# Mutating a minibinder against ribosomal protein uL23

The target is large ribosomal subunit protein uL23: MDAFDVIKTPIVSEKTMKLIEEENRLVFYVERKATKEDIKEAIKQLFNAEVAEVNTNITPKGQKKAYIKLKDEYNAGEVAASLGIY

The starting minibinder is: DPDLTEEEVEEATEELLEEIEEVIDSEESEAEKLAKVAKLLMKFLEKNGKKAALKAAKKVVKKVKSQKVVRALWQFHVYVIGLIEEENQ

Folding the sequences together gives this model.
């Protein structure tokens, strides 16, 4: 699956910014049909970062959220800064 | 959105790629390069429409070698998706 189709929009809130800083974890809306492997590949392709863990859920509106922990060699804060989140 | 043929979109996409590659290879600062890339992308969107812009971003991102430009292309793609969603309100 094409990385641009997998990773849709960052979810920006005070809560998600704490996840970035405290857990090395990014939060995005992703394609509903995207697998965890699709998400890992997309993060590597788009942000040049390796993923340690992906957790997903479906919101009441039917959107898929992905909580993406980067490996310790990578900094979610640095990725977020490059996206203009900070 | 303009009614462009698949060949017209492909030709415009190749021109966009060439323009972006020239900016990447220039002697300008990274900030100036990214500003020029953003301007090229917005000009492409204005001229060719939202559907062509999404298709072009996906093709160009596979061929560029600057990670900062890859991020800019993704942000542009997200922006265009947002415009389409606003239209469908």
């Amino acid at each position: 699956m094409d990385a641009f189709d997998v990773i849709k929009t960052p979810i920006v809130s005070e809560k998600t910014m704490k996840l970035i800083e405290e857990e090395n974890r990014l939060v995005f809306y992703v394609e509903r049909k995207a697998t965890k492997e699709d998400i890992k590949e997309a993060i590597k392709q788009l942000f040049n970062a390796e993923v340690a863990e992906v957790n997903t859920n479906i919101t009441p509106k039917g959107q898929k959220k992905a909580y993406i922990k980067l490996k310790d060699e990578y900094n979610a804060g640095e990725v977020a800064a490059s996206l203009g989140i900070y | 959105d303009p009614d462009l043929t698949e060949e017209e979109v492909e030709e415009a996409t190749e021109e966009l790629l060439e323009e972006i590659e020239e900016v990447i290879d220039s002697e300008e600062s990274e900030a100036e390069k990214l500003a020029k890339v953003a301007k090229l992308l917005m000009k492409f969107l204005e001229k060719n429409g939202k559907k062509a812009a999404l298709k072009a971003a996906k093709k160009v991102v596979k061929k560029v070698k600057s990670q900062k430009v890859v991020r800019a292309l993704w942000q542009f793609h997200v922006y265009v998706i947002g415009l389409i969603e606003e239209e469908n309100q």

All structures and binding outcomes here are computed predictions, with no experiments behind them.

## Trial 1: V61→M and V70→Y

In the starting design, our first baseline, binder V61 on helix 3 touches target F4, and binder V70 on helix 4 touches target L46. Would you expect V61→M with V70→Y to destabilise the complex?

Yes, it is predicted to be less stable, so the baseline stays. No reliable bound structure emerges; either larger side chain may crowd the interface.

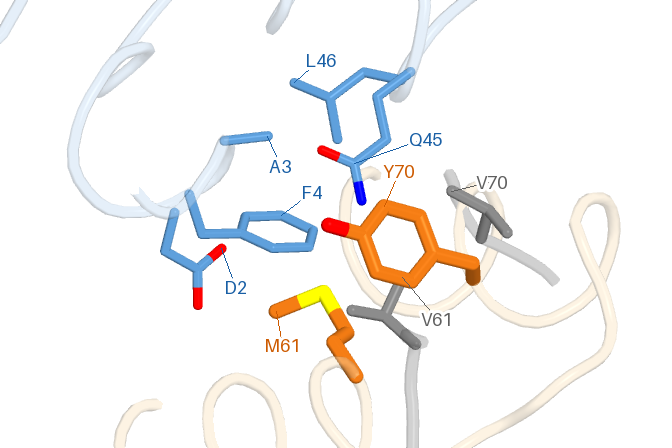
V61→M and V70→Y near target F4 and L46, with old side chains gray, new ones orange and target residues blue. Dashes in these pictures mark polar contacts in a single prediction; only those that persist from model to model count as bonds in the text.

## Trial 2: A57→Y

Binder A57, on helix 3, only grazes target F4. Would A57→Y loosen the binder's hold?

Yes, the predicted hold loosens, and the binder's placement becomes uncertain. There may be too little room for a ring here.

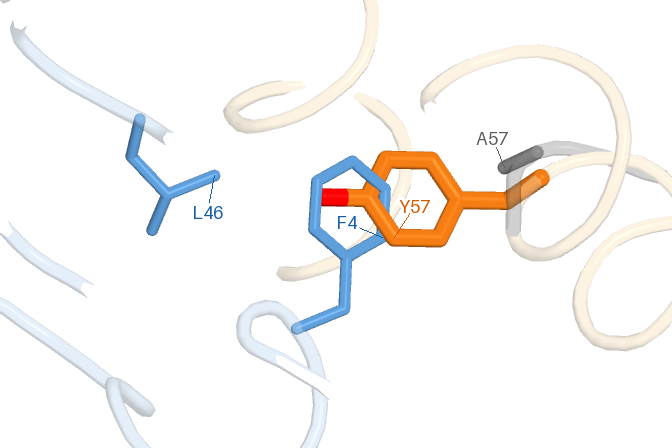
A57→Y, overlaid on the baseline's pose, near target F4 and L46.

## Trial 3: Q67→R and Q75→E

On binder helix 4, Q67 and Q75 hydrogen-bond to the target backbone at L46 and L83, respectively. How do Q67→R and Q75→E affect binding?

Predicted binding is impaired, with no dependable pose. Glutamate cannot donate a hydrogen bond as glutamine can, which may matter, but either mutation could be responsible.

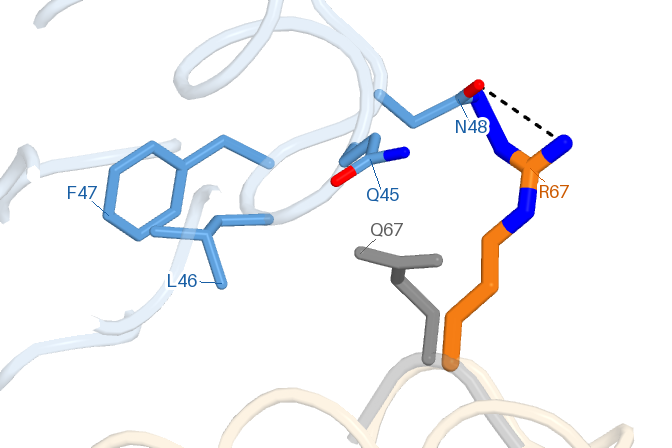
Q67→R near target L46 and N48.

## Trial 4: K58→R, R71→T and I81→R

Binder K58 touches target F4 and forms a salt bridge with D5. Binder R71 rests against target S82 and L83, hydrogen-bonding to the S82 backbone, while binder I81 has no lasting contact. Would K58→R, R71→T and I81→R destabilise the complex?

No, it is predicted to be far more stable, and this becomes the baseline. R58 pairs with both target D2 and D5. T71 hydrogen-bonds to the target's L46 backbone and touches F47, and R81 bonds to the backbone of target K8 despite their like charges. Binder Q67 adds a backbone bond to target Q45, while binder V70 eases off target L46. The added polar contacts probably help, though no single mutation can take the credit.

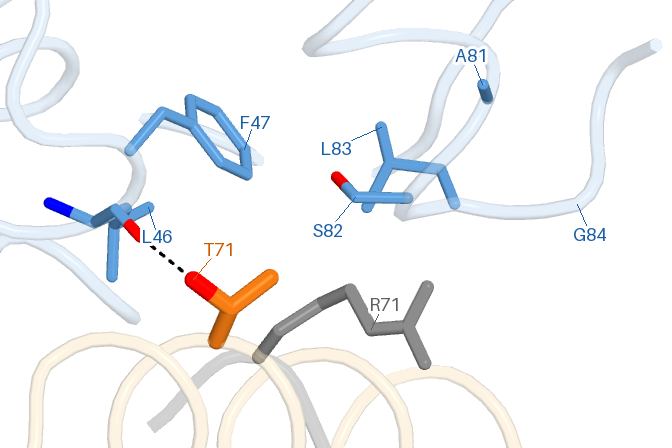
R71→T among target L46, F47, S82 and L83.

## Trial 5: Q67→M

Binder Q67 now hydrogen-bonds to the target backbone at Q45 and L46 and touches N48. Would Q67→M loosen the hold?

Yes, the modelled hold is much looser. Methionine still touches N48 but makes neither hydrogen bond, suggesting that glutamine's amide is what counts.

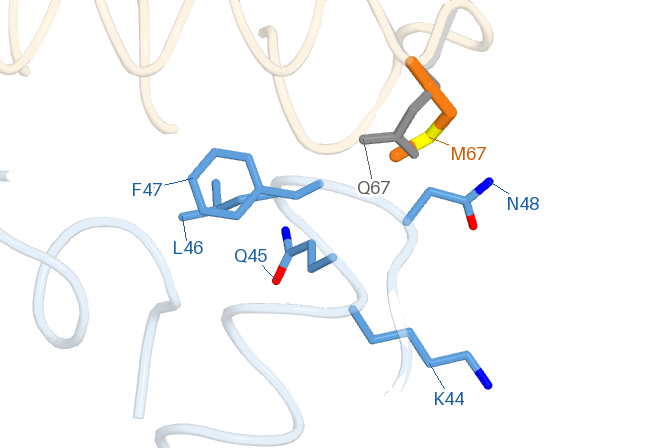
Q67→M beside target Q45, L46 and N48.

## Trial 6: V70→T, W74→L and R81→A

Binder W74 nestles among target F4, I7, P10, F28, L46, F47 and L83, hydrogen-bonding to the I7 backbone. Binder V70 brushes target Q45 and L46, and binder R81 bonds to target K8. What do V70→T, W74→L and R81→A do to binding?

Predicted binding is severely impaired, and no clear pose remains. Leucine probably underfills the tryptophan's pocket, although the other mutations may contribute.

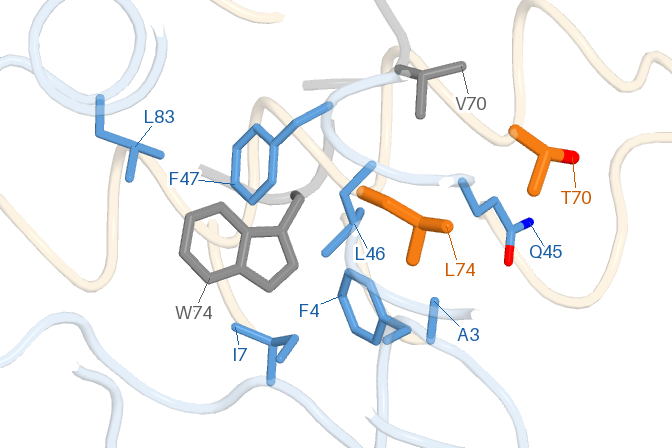
W74→L and V70→T near target F4, I7 and L46.

## Trial 7: S26→E, R58→K and W74→R

Binder S26 lies in a loop without steady target contact, R58 pairs with target D2 and D5, and binder W74 fills the pocket. Would S26→E, R58→K and W74→R destabilise the complex?

Yes, predicted stability falls sharply, and the binder cannot be placed reliably. Charge in the hydrophobic pocket is a plausible cause, but this trial cannot isolate it.

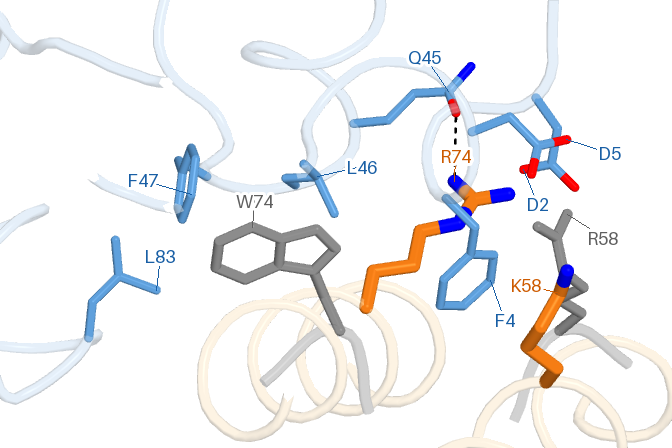
W74→R and R58→K with target D2, F4, D5 and F47.

## Trial 8: W74→R

Binder W74 lies against the target's aromatic and aliphatic side chains. Would W74→R alone loosen the hold?

Yes, the predicted hold loosens greatly, again without a trustworthy pose. Arginine can donate hydrogen bonds, but it probably cannot replace the broad indole ring, and burying its charge is costly.

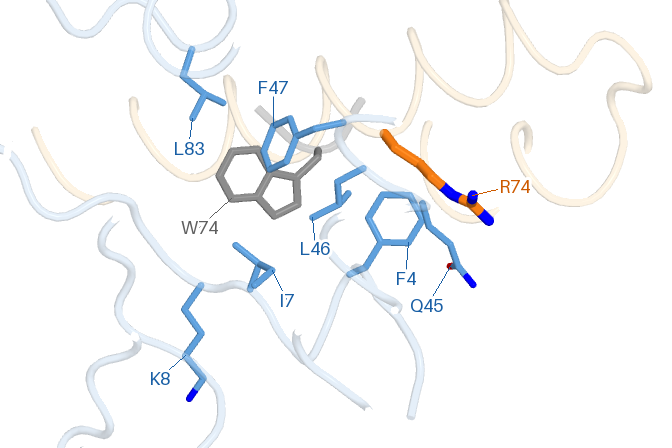
W74→R among target F4, I7, L46, F47 and L83.

## Trial 9: V61→A

Binder V61 leans on target F4. How does V61→A affect binding?

Predicted binding improves, making this the baseline. Alanine still touches F4. Binder R58 and V70 gain packing against target D2 and L46, respectively, while binder W74 loses target P10. A smaller side chain may let the helices settle more comfortably.

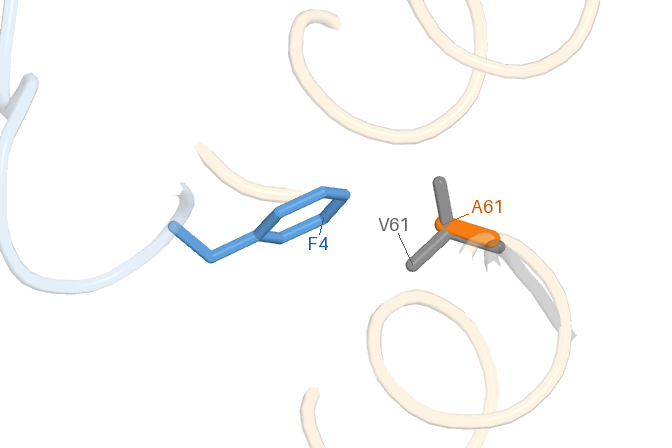
V61→A beside target F4.

## Trial 10: T71→K, W74→L and Q75→W

Binder T71, W74 and Q75 hydrogen-bond to the target backbone at L46, I7 and L83, respectively. Would T71→K, W74→L and Q75→W destabilise the complex?

Yes, it is predicted to be far less stable, with no convincing pose. These mutations put those bonds and the pocket packing at risk together, so the blame cannot be divided.

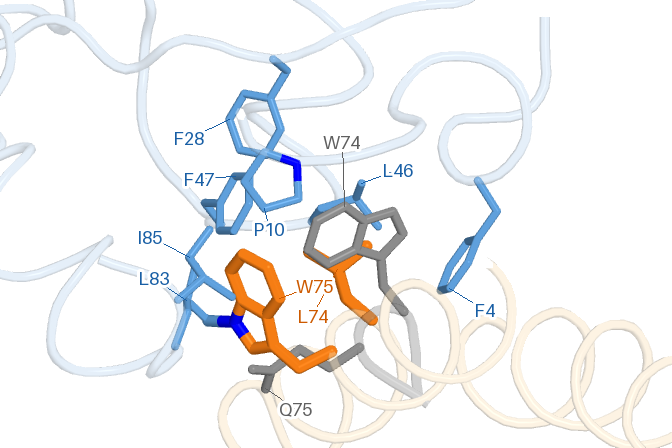
W74→L and Q75→W near target F28, F47 and L83.

## Trial 11: H77→M

Binder H77, on helix 4, sits against target F4. Would H77→M loosen the hold?

Yes, the computed hold is much weaker. Methionine keeps the F4 contact, but binder R58 stops packing against target D2 and F4, and binder R81 loses its bond to target K8. The histidine ring may help position its neighbours.

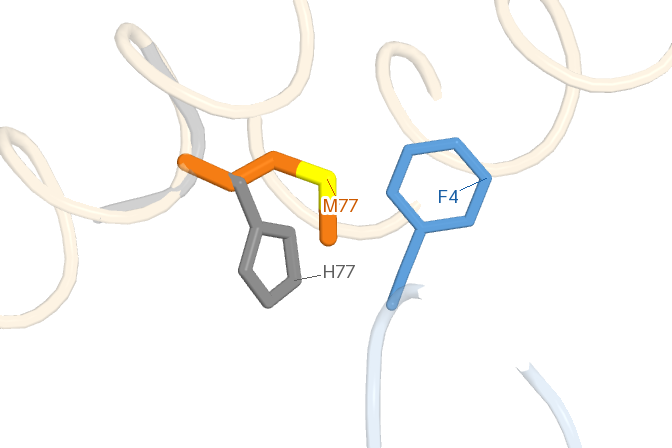
H77→M beside target F4.

## Trial 12: A57→L, A61→D and K62→A

Binder A57 grazes target F4, binder A61 touches it, and binder K62 forms a salt bridge with target D2. What happens to binding with A57→L, A61→D and K62→A?

It is predicted to be badly impaired, leaving the pose uncertain. Possible causes include crowding, a lost salt bridge, and an aspartate facing a hydrophobic ring flanked by acids.

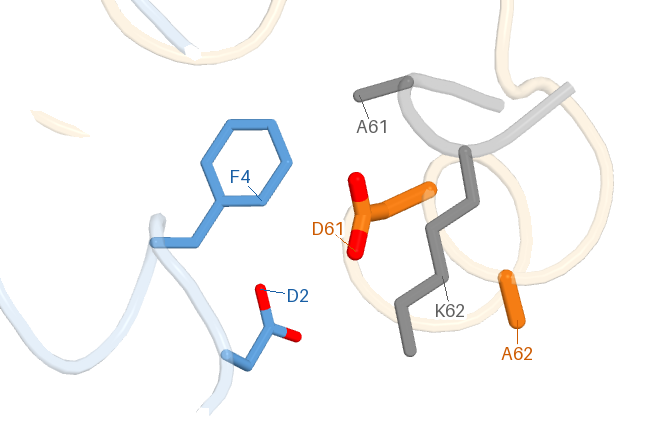
A61→D and K62→A near target D2 and F4.

## Trial 13: R58→N

Binder R58 lies against target D2 and F4 and forms salt bridges with D2 and D5. Would R58→N destabilise the complex?

Yes, predicted stability drops. Asparagine touches F4, as binder L73 now does, but both salt bridges disappear. This acidic patch seems to prefer a long, positive side chain.

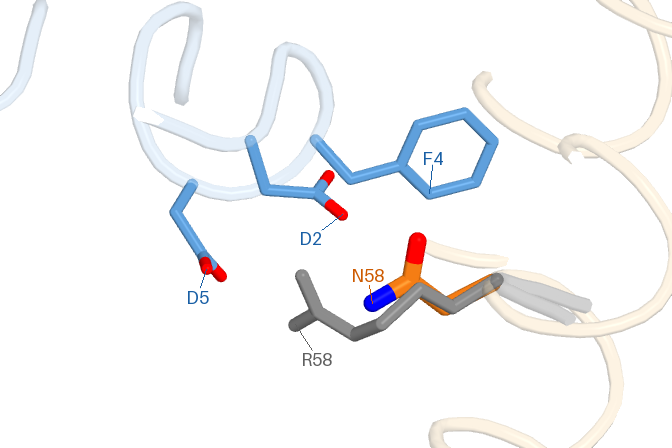
R58→N near target D2, F4 and D5.

## Trial 14: R58→H

The baseline still has R58 paired with target D2 and D5. Would R58→H loosen the hold?

Yes, the predicted hold is far looser. Histidine touches target D2 and F4 and hydrogen-bonds to D2, but forms no salt bridge. Lost charge probably matters, though the contacts do not explain why the penalty exceeds asparagine's.

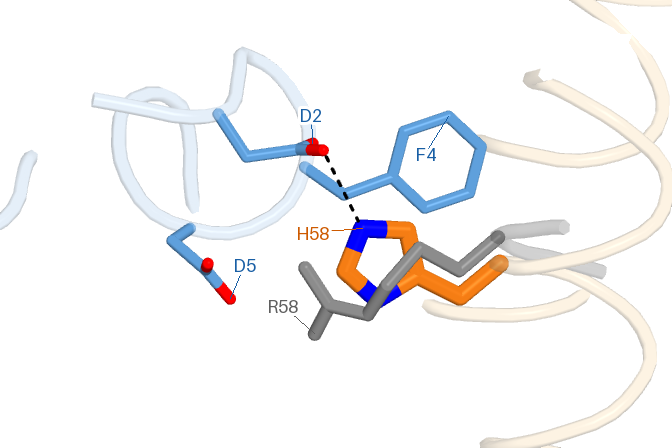
R58→H near target D2, F4 and D5.

## Trial 15: R81→Y

Binder R81 touches K8 on a target strand and hydrogen-bonds to its backbone. How does R81→Y affect binding?

Predicted binding is impaired. Tyrosine finds no lasting contact, perhaps because its rigid ring cannot follow arginine's path to the strand.

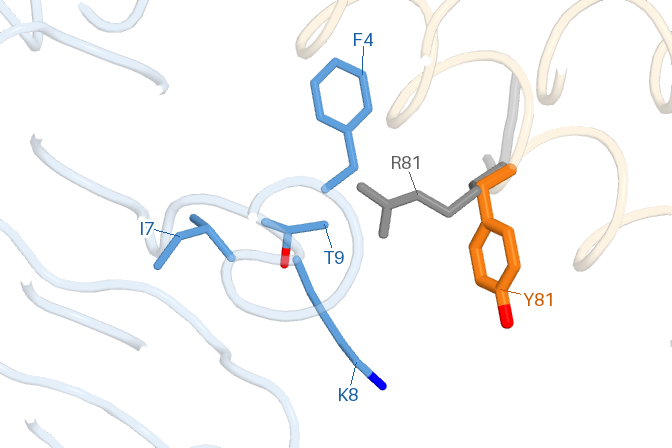
R81→Y near target I7, K8 and T9.

## Trial 16: R58→W and Q75→G

Binder R58 pairs with target D2 and D5, while binder Q75 touches and hydrogen-bonds to target L83. Would R58→W with Q75→G destabilise the complex?

Yes, a large loss of stability is predicted. W58 lies across target D2, A3 and F4 and hydrogen-bonds to D2, but the salt bridges from binder positions 58 and 62 vanish, and G75 loses target L83. The new packing apparently cannot compensate.

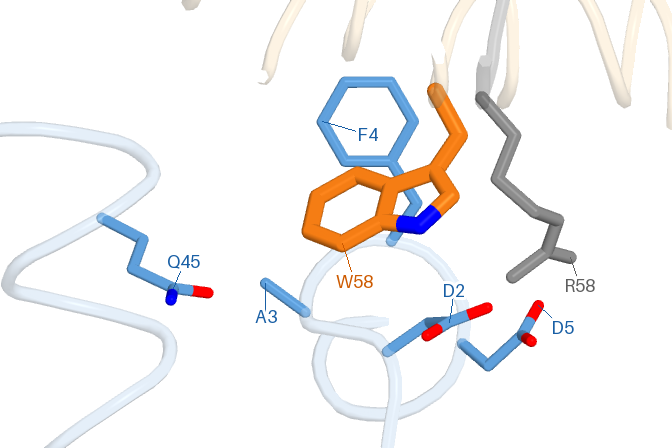
R58→W near target D2, A3, F4 and D5.

## Trial 17: A57→T and R58→K

Binder A57 skims target F4, next to binder R58 and its bridges to target D2 and D5. Would A57→T with R58→K loosen the hold?

No, the predicted hold tightens, and both mutations are kept. T57 still only skims F4, and K58 touches D2 and F4 but bridges only to D5. Binder L73 gains contact with F4, while binder R81 sits near the like charge of target K8. These contacts do not clearly explain the gain or assign it to either mutation.

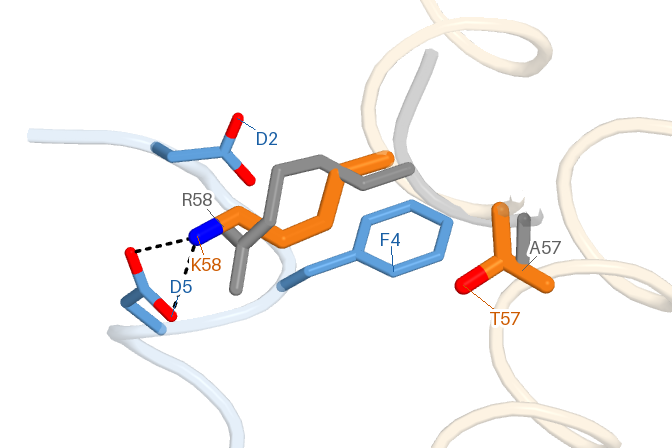
R58→K and A57→T near target D2, F4 and D5.

## What uL23 wants from a binder

The best design carries A57→T, V61→A, R71→T and I81→R, and is predicted to bind far better than the start: DPDLTEEEVEEATEELLEEIEEVIDSEESEAEKLAKVAKLLMKFLEKNGKKAALKATKKVAKKVKSQKVVTALWQFHVYVRGLIEEENQ

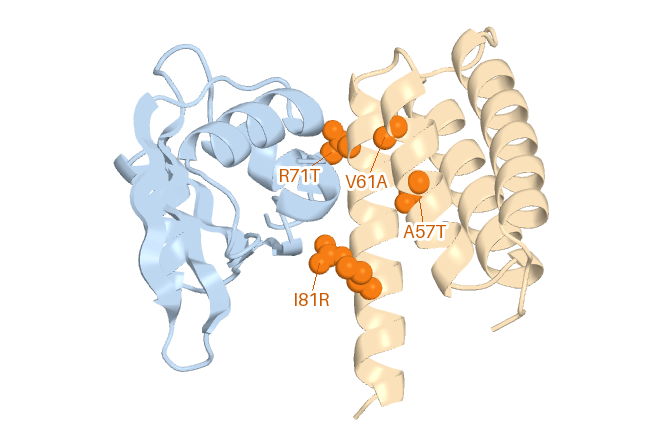
The final complex, with the target pale blue, the binder pale orange and side chains that differ from the start as orange spheres.

The predictions favor tryptophan at binder position 74, filling the hydrophobic pocket and bonding to the target's I7 backbone. Around target F4, they favor a small residue at binder position 61 and histidine at 77.

They also favor side chains that hydrogen-bond to the target's backbone, as binder Q67, T71, Q75 and R81 do. For the acidic target D2 and D5, the better designs offer lysine or arginine at binder position 58 and lysine at 62.

The changes to avoid, on these predictions, are charge at binder position 74, a bulky ring at 57 or 81, methionine at 67 or 77, and a neutral residue at 58.